Q: A phenylalanine sits among the leucines and alanines of a helix on the target, a helicase SMUBP-2/HCS1 1B domain-containing protein from Hypocreales. These are the sequences.

Target: MSPKEPLDVPSFAATQLALLDQELQSEIQETSSLISNHSPTGLQRAGLAITNLTISSQRTGLGGKTVLELSPDSATSSTGELPEHGLRTGDIVLVAEQPAGSAKKREVKELERKGARGVVTKVQRAAVNVALDEGKDEVVFAGRVWMVKLADEVTYRR

Starting minibinder: SMRRRLEKYSSEDLERIARWLKDPRKVFDLVKGEKGPNILFDKFYAMYEMAKEILEEHRRARRRHQ

Predicted starting complex, target first:
């Protein structure tokens, strides 16, 4: 049973694109349901989120991607360092305006819908960098920001 | 998993895959029309790295059997 021809790599890549997209959407859907049922601080204690952040820097990186630097909000942090968290480089995250503790589920879903998805590219003691997926408009958050893991990712770089 | 899918391919095919994925312009063209193109771009980069790892394992296995 000999191979008939060399692998057609563009066709292979298109097949992988469809598979990767389906896998990603399924994982995001599962995680979005989980987020709806837990508070941001609860998710932070579980290592899935970082709360009470501000965007300390926004720049255009390689390839035209927007890169956010997220740092502790000075009003809520006395050390300037991030709290303990479980986010790692390569994780797929949602960056969004943090809901108030009194927010209704509908309000939380609206803030999530307005959020920006991206990949964690750097984790430091006092900041996390996120390279955003492209959107039509820049995302502008009025208040404090948080980020939550949507999906594990294969290591972005070694 | 992505690694298990790649392990099915011969060294020759994996070399073709890695060579194609090495060019970020080709990958960008593939993903630019999708929702989440940066995330998908990063997944293809991970696939490129895995293909290289599997190729190295193939080379080690051949040296041990020669």
């Amino acid at each position: 049973m000999s191979p008939k021809e060399p692998l057609d790599v563009p066709s292979f890549a298109a097949t992988q694109l469809a598979l990767l997209d389906q896998e990603l959407q399924s994982e995001i859907q599962e995680t979005s349901s989980l987020i709806s049922n837990h508070s941001p601080t609860g998710l932070q204690r579980a290592g899935l989120a970082i709360t009470n952040l501000t965007i300390s820097s926004q720049r255009t990186g390689l390839g035209g991607k927007t890169v956010l630097e997220l740092s502790p909000d000075s009003a809520t942090s006395s050390t300037g360092e991030l709290p303990e968290h479980g986010l790692r480089t390569g994780d797929i995250v949602l960056v969004a305006e943090q809901p108030a503790g009194s927010a209704k589920k509908r309000e939380v879903k609206e803030l999530e819908r307005k959020g920006a998805r991206g990949v964690v590219t750097k984790v430091q003691r006092a900041a996390v960098n996120v390279a955003l997926d492209e959107g039509k408009d820049e995302v502008v958050f009025a208040g404090r920001v948080w980020m939550v893991k949507l999906a594990d990712e294969v290591t972005y770089r070694r | 998993s992505m690694r298990r899918r790649l392990e099915k391919y011969s060294s020759e095919d994996l070399e073709r895959i890695a060579r194609w994925l090495k060019d970020p312009r080709k990958v960008f063209d593939l993903v630019k029309g999708e929702k989440g193109p940066n995330i998908l771009f990063d997944k293809f980069y991970a696939m490129y790295e895995m293909a290289k790892e599997i190729l190295e394992e193939h080379r080690r296995a051949r040296r041990r059997h020669q």

How does the binder meet that residue?

A: Binder Leu6, Tyr9, Ile17 and Met47 gather around it, at target Phe12. All structures here are modeled, so every effect on binding is a prediction. Each trial makes a replacement in the best binder so far, the template, and is compared with it.

Q: The first trial changes Glu49 to Met in the binder's fourth helix, where the glutamate has no steady target contact. What happens?

A: The replacement is predicted to be neutral, and the template stays. Methionine finds no partner either, although binder Ala46 now touches target Tyr156.

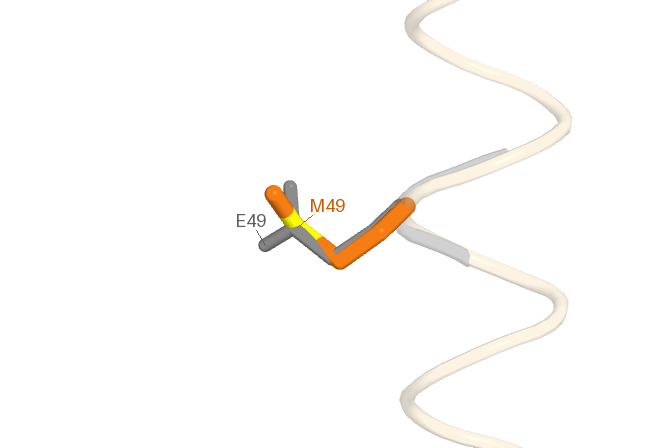
Glu49 to Met, with the old side chain gray, the new one orange, and no target residue (blue in other close-ups) near enough to draw. Here and below, any dashes link polar atoms that lie close in one sampled model; the text counts only contacts that most of the models share.

Q: What about Arg5 to Glu? This first-helix arginine hydrogen-bonds to target Gln16, rests against Leu19 and forms a salt bridge with Glu23.

A: Predicted affinity is lower, and the binder has no reliable placement. Reversing the charge probably turns attraction to target Glu23 into repulsion.

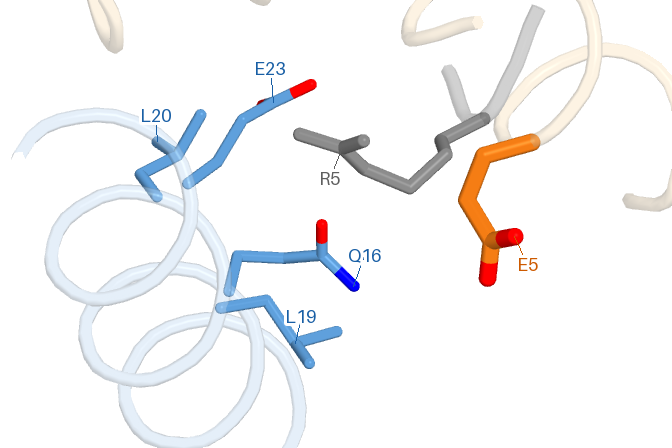
Arg5 to Glu, with target Gln16, Leu19, Leu20 and Glu23.

Q: And Phe28 to Glu, in the third helix, where the ring makes no lasting contact with the target?

A: It ranks far better and becomes the template. Glu28 has no steady partner either, but binder Lys22 reaches target Leu62, Tyr45 hydrogen-bonds to that leucine's backbone, and Ile39 meets target Tyr156. Exchanging a greasy ring for a charge may help the binder settle, though the effect appears indirect.

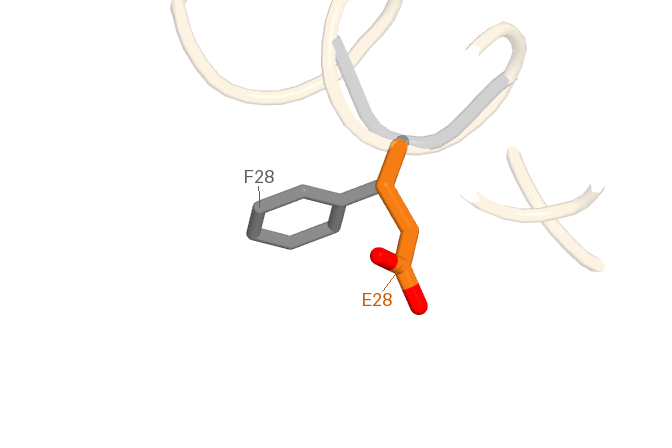
Phe28 to Glu, with no target residue close enough to show.

Q: Glu53, in the fourth helix, lies against target Lys122. How does Glu53 to Phe fare?

A: The calculation strongly disfavors it and yields no dependable arrangement of the complex. An acid plausibly suits the neighboring lysine better than a bulky, uncharged ring does.

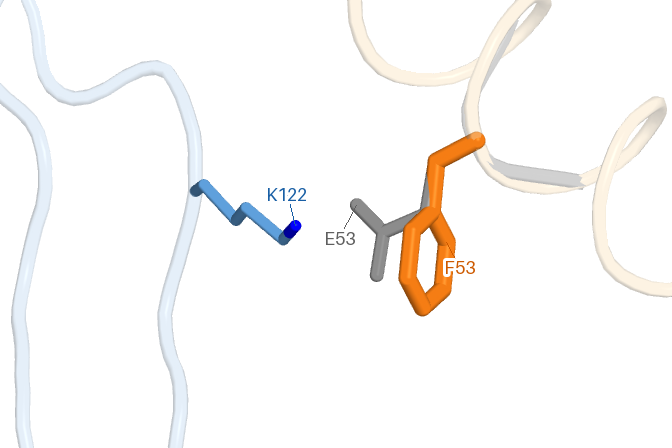
Glu53 to Phe, with target Lys122.

Q: On the same helix, Tyr45 touches target Leu62, Lys65, Thr121 and Ala131, besides making that backbone hydrogen bond. What does Tyr45 to Gln do?

A: Predicted affinity is much lower. Glutamine holds no steady contact, and the binder shifts, losing contacts with target Phe12, Leu62 and Tyr156. It can form hydrogen bonds, but likely lacks the reach and broad ring needed to cover these strands.

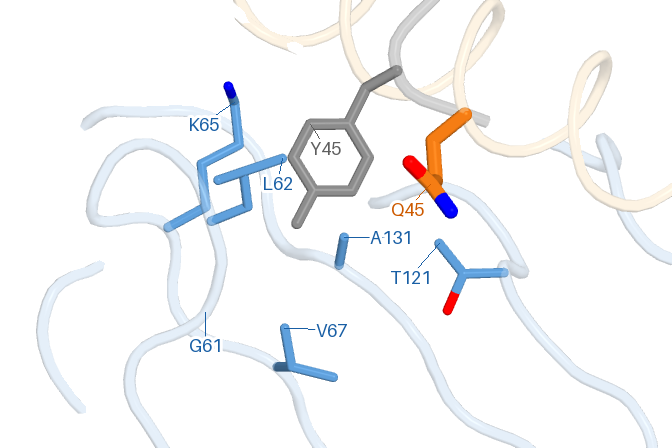
Tyr45 to Gln, with target Gly61, Leu62, Lys65, Val67, Thr121 and Ala131.

Q: Its neighbor Phe44 nestles against Gln16, Leu17 and Leu20 of the target helix. What about Phe44 to Tyr?

A: This ranks far worse, with the binder's position left uncertain. The only addition is a hydroxyl, which probably finds neither room nor a hydrogen-bond partner in this largely nonpolar spot.

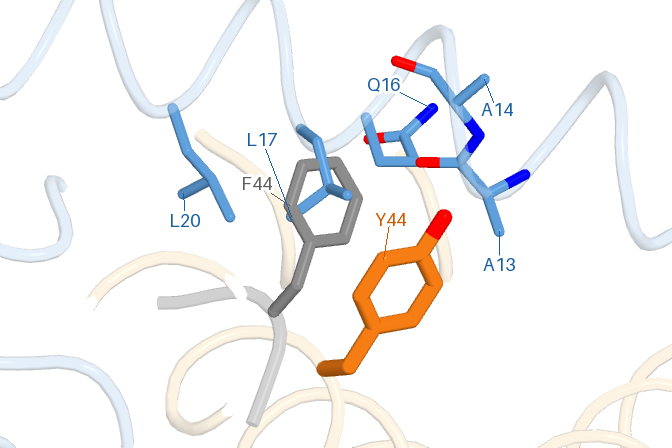
Phe44 to Tyr, with target Ala13, Ala14, Gln16, Leu17 and Leu20.

Q: In the present template, Glu49 touches target Thr121. How does Glu49 to Arg compare?

A: It is predicted to be strongly deleterious. Arginine makes no steady contact, and the binder moves, giving up contacts with target Phe12, Leu62 and Tyr156. Since methionine is tolerated in the starting design, the trouble may be positive charge or length more than loss of the acid, though the templates differ.

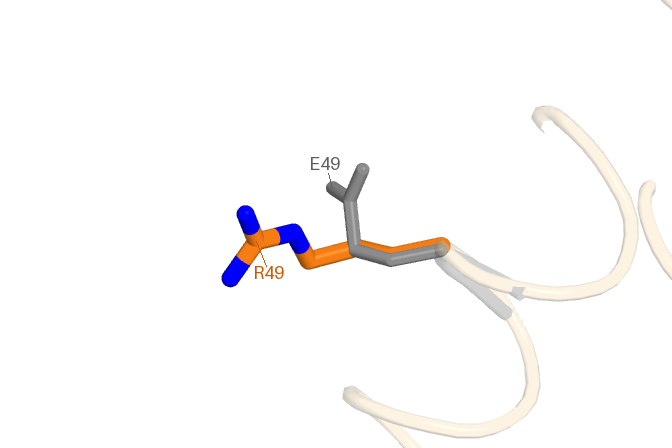
Glu49 to Arg, with no target residue within drawing range.

Q: Leu30, in the third helix, covers target Ala13 and Leu17. What follows from Leu30 to Ala?

A: The design ranks worse. Alanine only grazes target Leu17, and binder Trp20 loses touch with target Pro10. The leucine seems to fill space and support nearby packing.

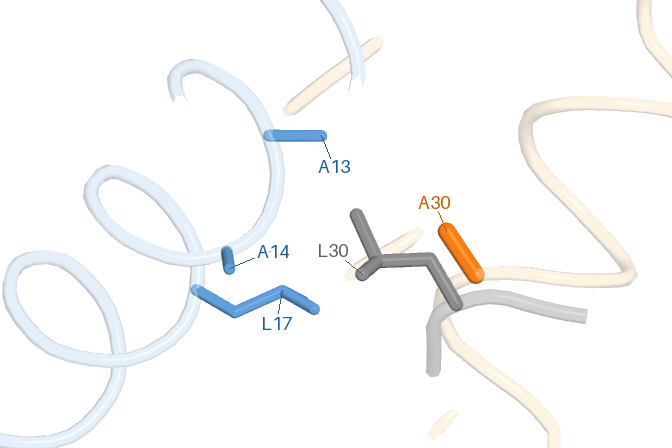
Leu30 to Ala, with target Ala13, Ala14 and Leu17.

Q: Gly36, in the loop before the fourth helix, just brushes target Tyr156 and Arg157. What about Gly36 to Glu?

A: Predicted affinity is higher, so the template now carries both Glu28 and Glu36. The new side chain lies against target Leu24, as does binder Leu40, and binder Pro24 meets target Gly63. Binder Asp13 takes over from Arg16 in hydrogen-bonding to the backbone of target Leu7, while the Lys22 and Ile39 contacts gained earlier fall away. Better coverage of target Leu24 may explain the gain, as Glu36 shows no salt bridge.

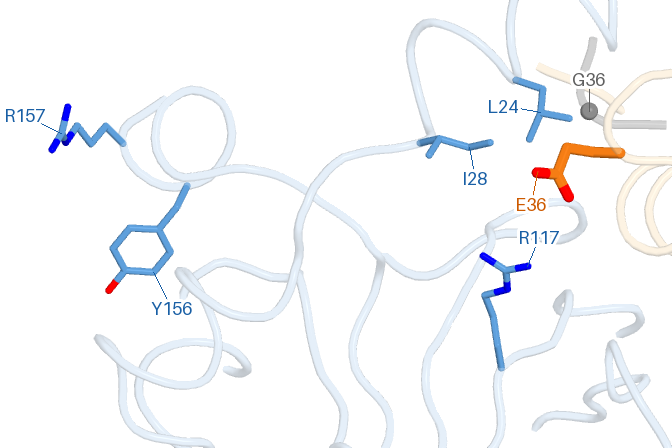
Gly36 to Glu, with target Leu24, Ile28, Arg117, Tyr156 and Arg157.

Q: Asn38, in the fourth helix, makes only glancing contact with target Lys65 and Asp133. And Asn38 to Lys?

A: It ranks about level, and Asn38 stays. Lysine forms a salt bridge with target Glu134, but binder Arg5 loses its hydrogen bond to target Gln16, and Phe41 its contact with target Leu62. Gains and losses may cancel.

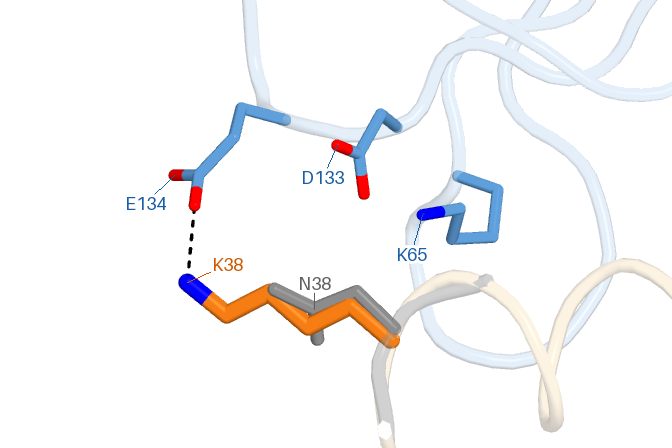
Asn38 to Lys, with target Lys65, Asp133 and Glu134.

Q: Ile17, in the second helix, sits against target Leu7 and Phe12. What does Ile17 to Leu do?

A: Predicted affinity is essentially unchanged, so isoleucine remains. Leucine keeps target Phe12 and trades Leu7 for Val9, with some repacking elsewhere. This greasy patch apparently accepts either shape.

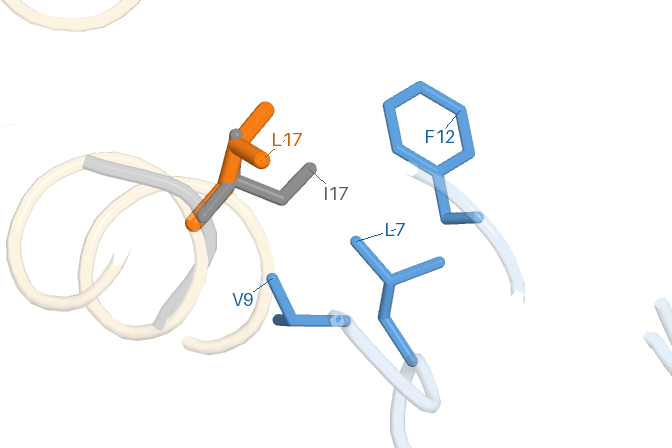
Ile17 to Leu, with target Leu7, Val9 and Phe12.

Q: Tyr9, in a binder loop, also touches target Leu7 and Phe12. How about Tyr9 to Phe?

A: The calculation is indifferent, and the template stands. Phenylalanine keeps both partners, suggesting that the ring does the work and the hydroxyl is dispensable.

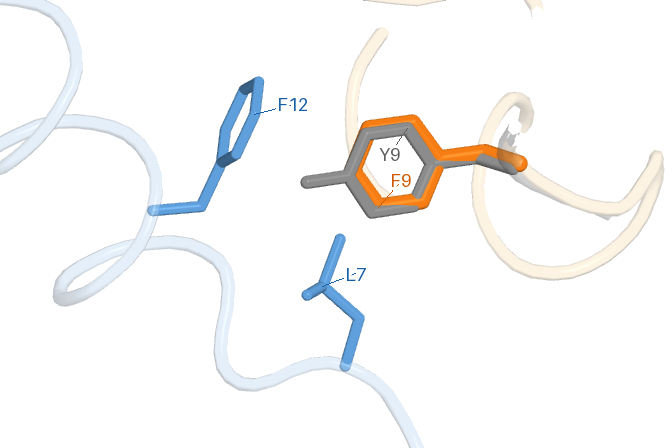
Tyr9 to Phe, with target Leu7 and Phe12.

Q: Lys43, in the fourth helix, runs along target Leu20, Gly90 and Ile92, pairing with Glu27 and hydrogen-bonding to the Gly90 backbone. What of Lys43 to Arg?

A: It ranks far worse. Arginine keeps the salt bridge and hydrogen bond and adds target Val119, while binder Leu40 loses target Leu17. The broader tip may crowd the site, but the contacts do not explain so large a drop.

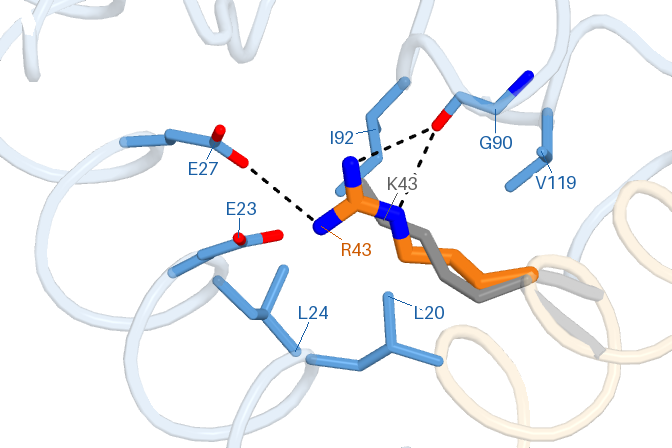
Lys43 to Arg, with target Leu20, Glu23, Leu24, Glu27, Gly90, Ile92 and Val119.

Q: Phe41, on that helix too, leans on target Leu62 and Lys65. What happens with Phe41 to Asp?

A: The calculation heavily disfavors it. Aspartate has no steady partner, not even the lysine, and contacts with target Leu7, Gly63 and Leu24 are lost elsewhere. A short acid presumably cannot replace a ring against leucine and the lysine's carbon chain.

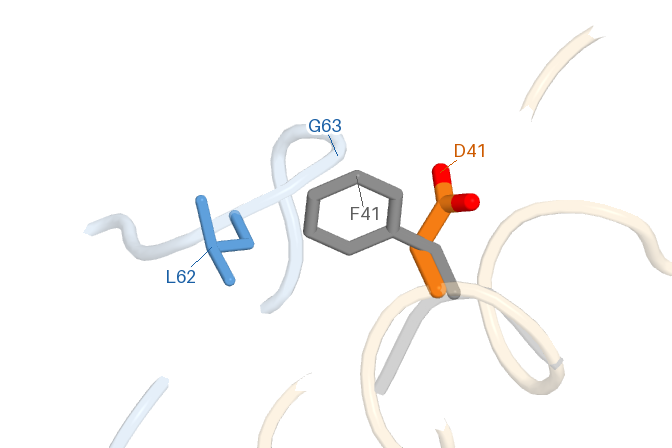
Phe41 to Asp, with target Leu62 and Gly63.

Q: Glu28 now skims target Gly63. What about Glu28 to Asp?

A: The predicted effect is neutral, and glutamate is retained. Aspartate makes no steady contact, consistent with this position benefiting from polarity more than from a particular partner.

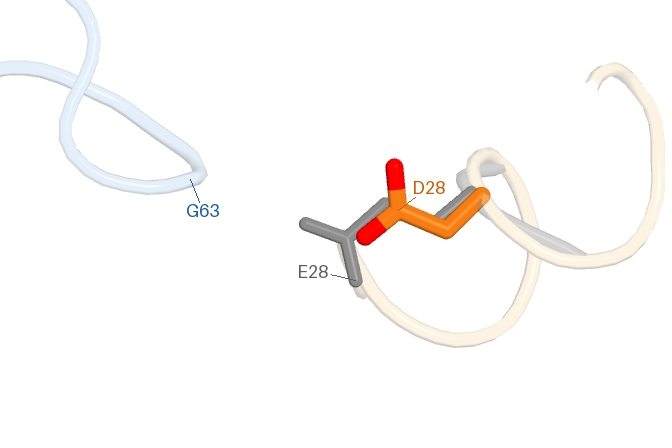
Glu28 to Asp, with target Gly63.

Q: Lys22, in the second helix, now hardly reaches target Leu62. And Lys22 to Arg?

A: The two rank about the same, leaving the template as it is. Arginine's contact is equally faint, so either basic side chain seems to fit this edge.

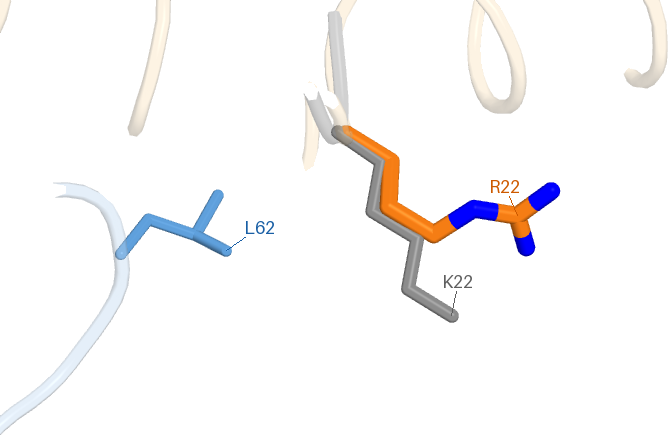
Lys22 to Arg, with target Leu62.

Q: Which design is best overall?

A: The one combining Phe28 to Glu and Gly36 to Glu. It ranks far better than the start, with a confidently modeled interface.

Final binder: SMRRRLEKYSSEDLERIARWLKDPRKVEDLVKGEKEPNILFDKFYAMYEMAKEILEEHRRARRRHQ

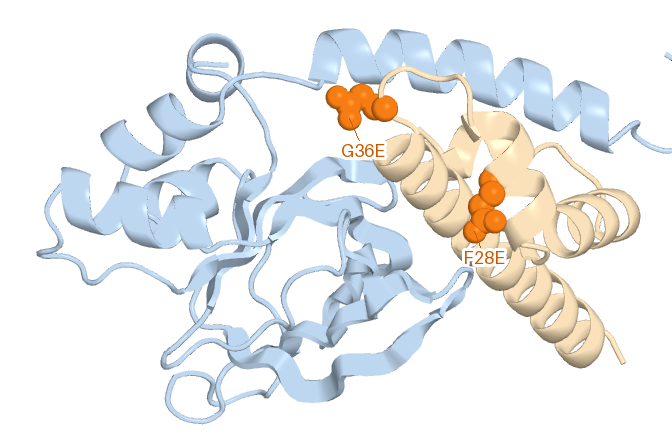
The final complex, with the target pale blue, the binder pale orange, and the side chains that differ from the start as orange spheres.

Q: What does this target want from a binder?

A: The predictions favor nonpolar cover for the target helix, from binder Phe44 and a full-sized Leu30. Around target Phe12, they accept either tyrosine or phenylalanine at binder position 9, and isoleucine or leucine at 17. Near target Leu62 and Lys65, they favor the rings of binder Phe41 and Tyr45, the latter also bonding to the backbone.

Among charged residues, they favor binder Arg5 facing target Glu23, Lys43 facing target Glu27, and Glu53 beside target Lys122. An acid is preferred to phenylalanine at binder position 28, and glutamate to glycine at 36.

They argue against an acid at binder position 5 or 41, alanine at 30, glutamine at 45, arginine at 49 and phenylalanine at 53. Even conservative replacements, arginine at 43 or tyrosine at 44, are predicted to cost a great deal.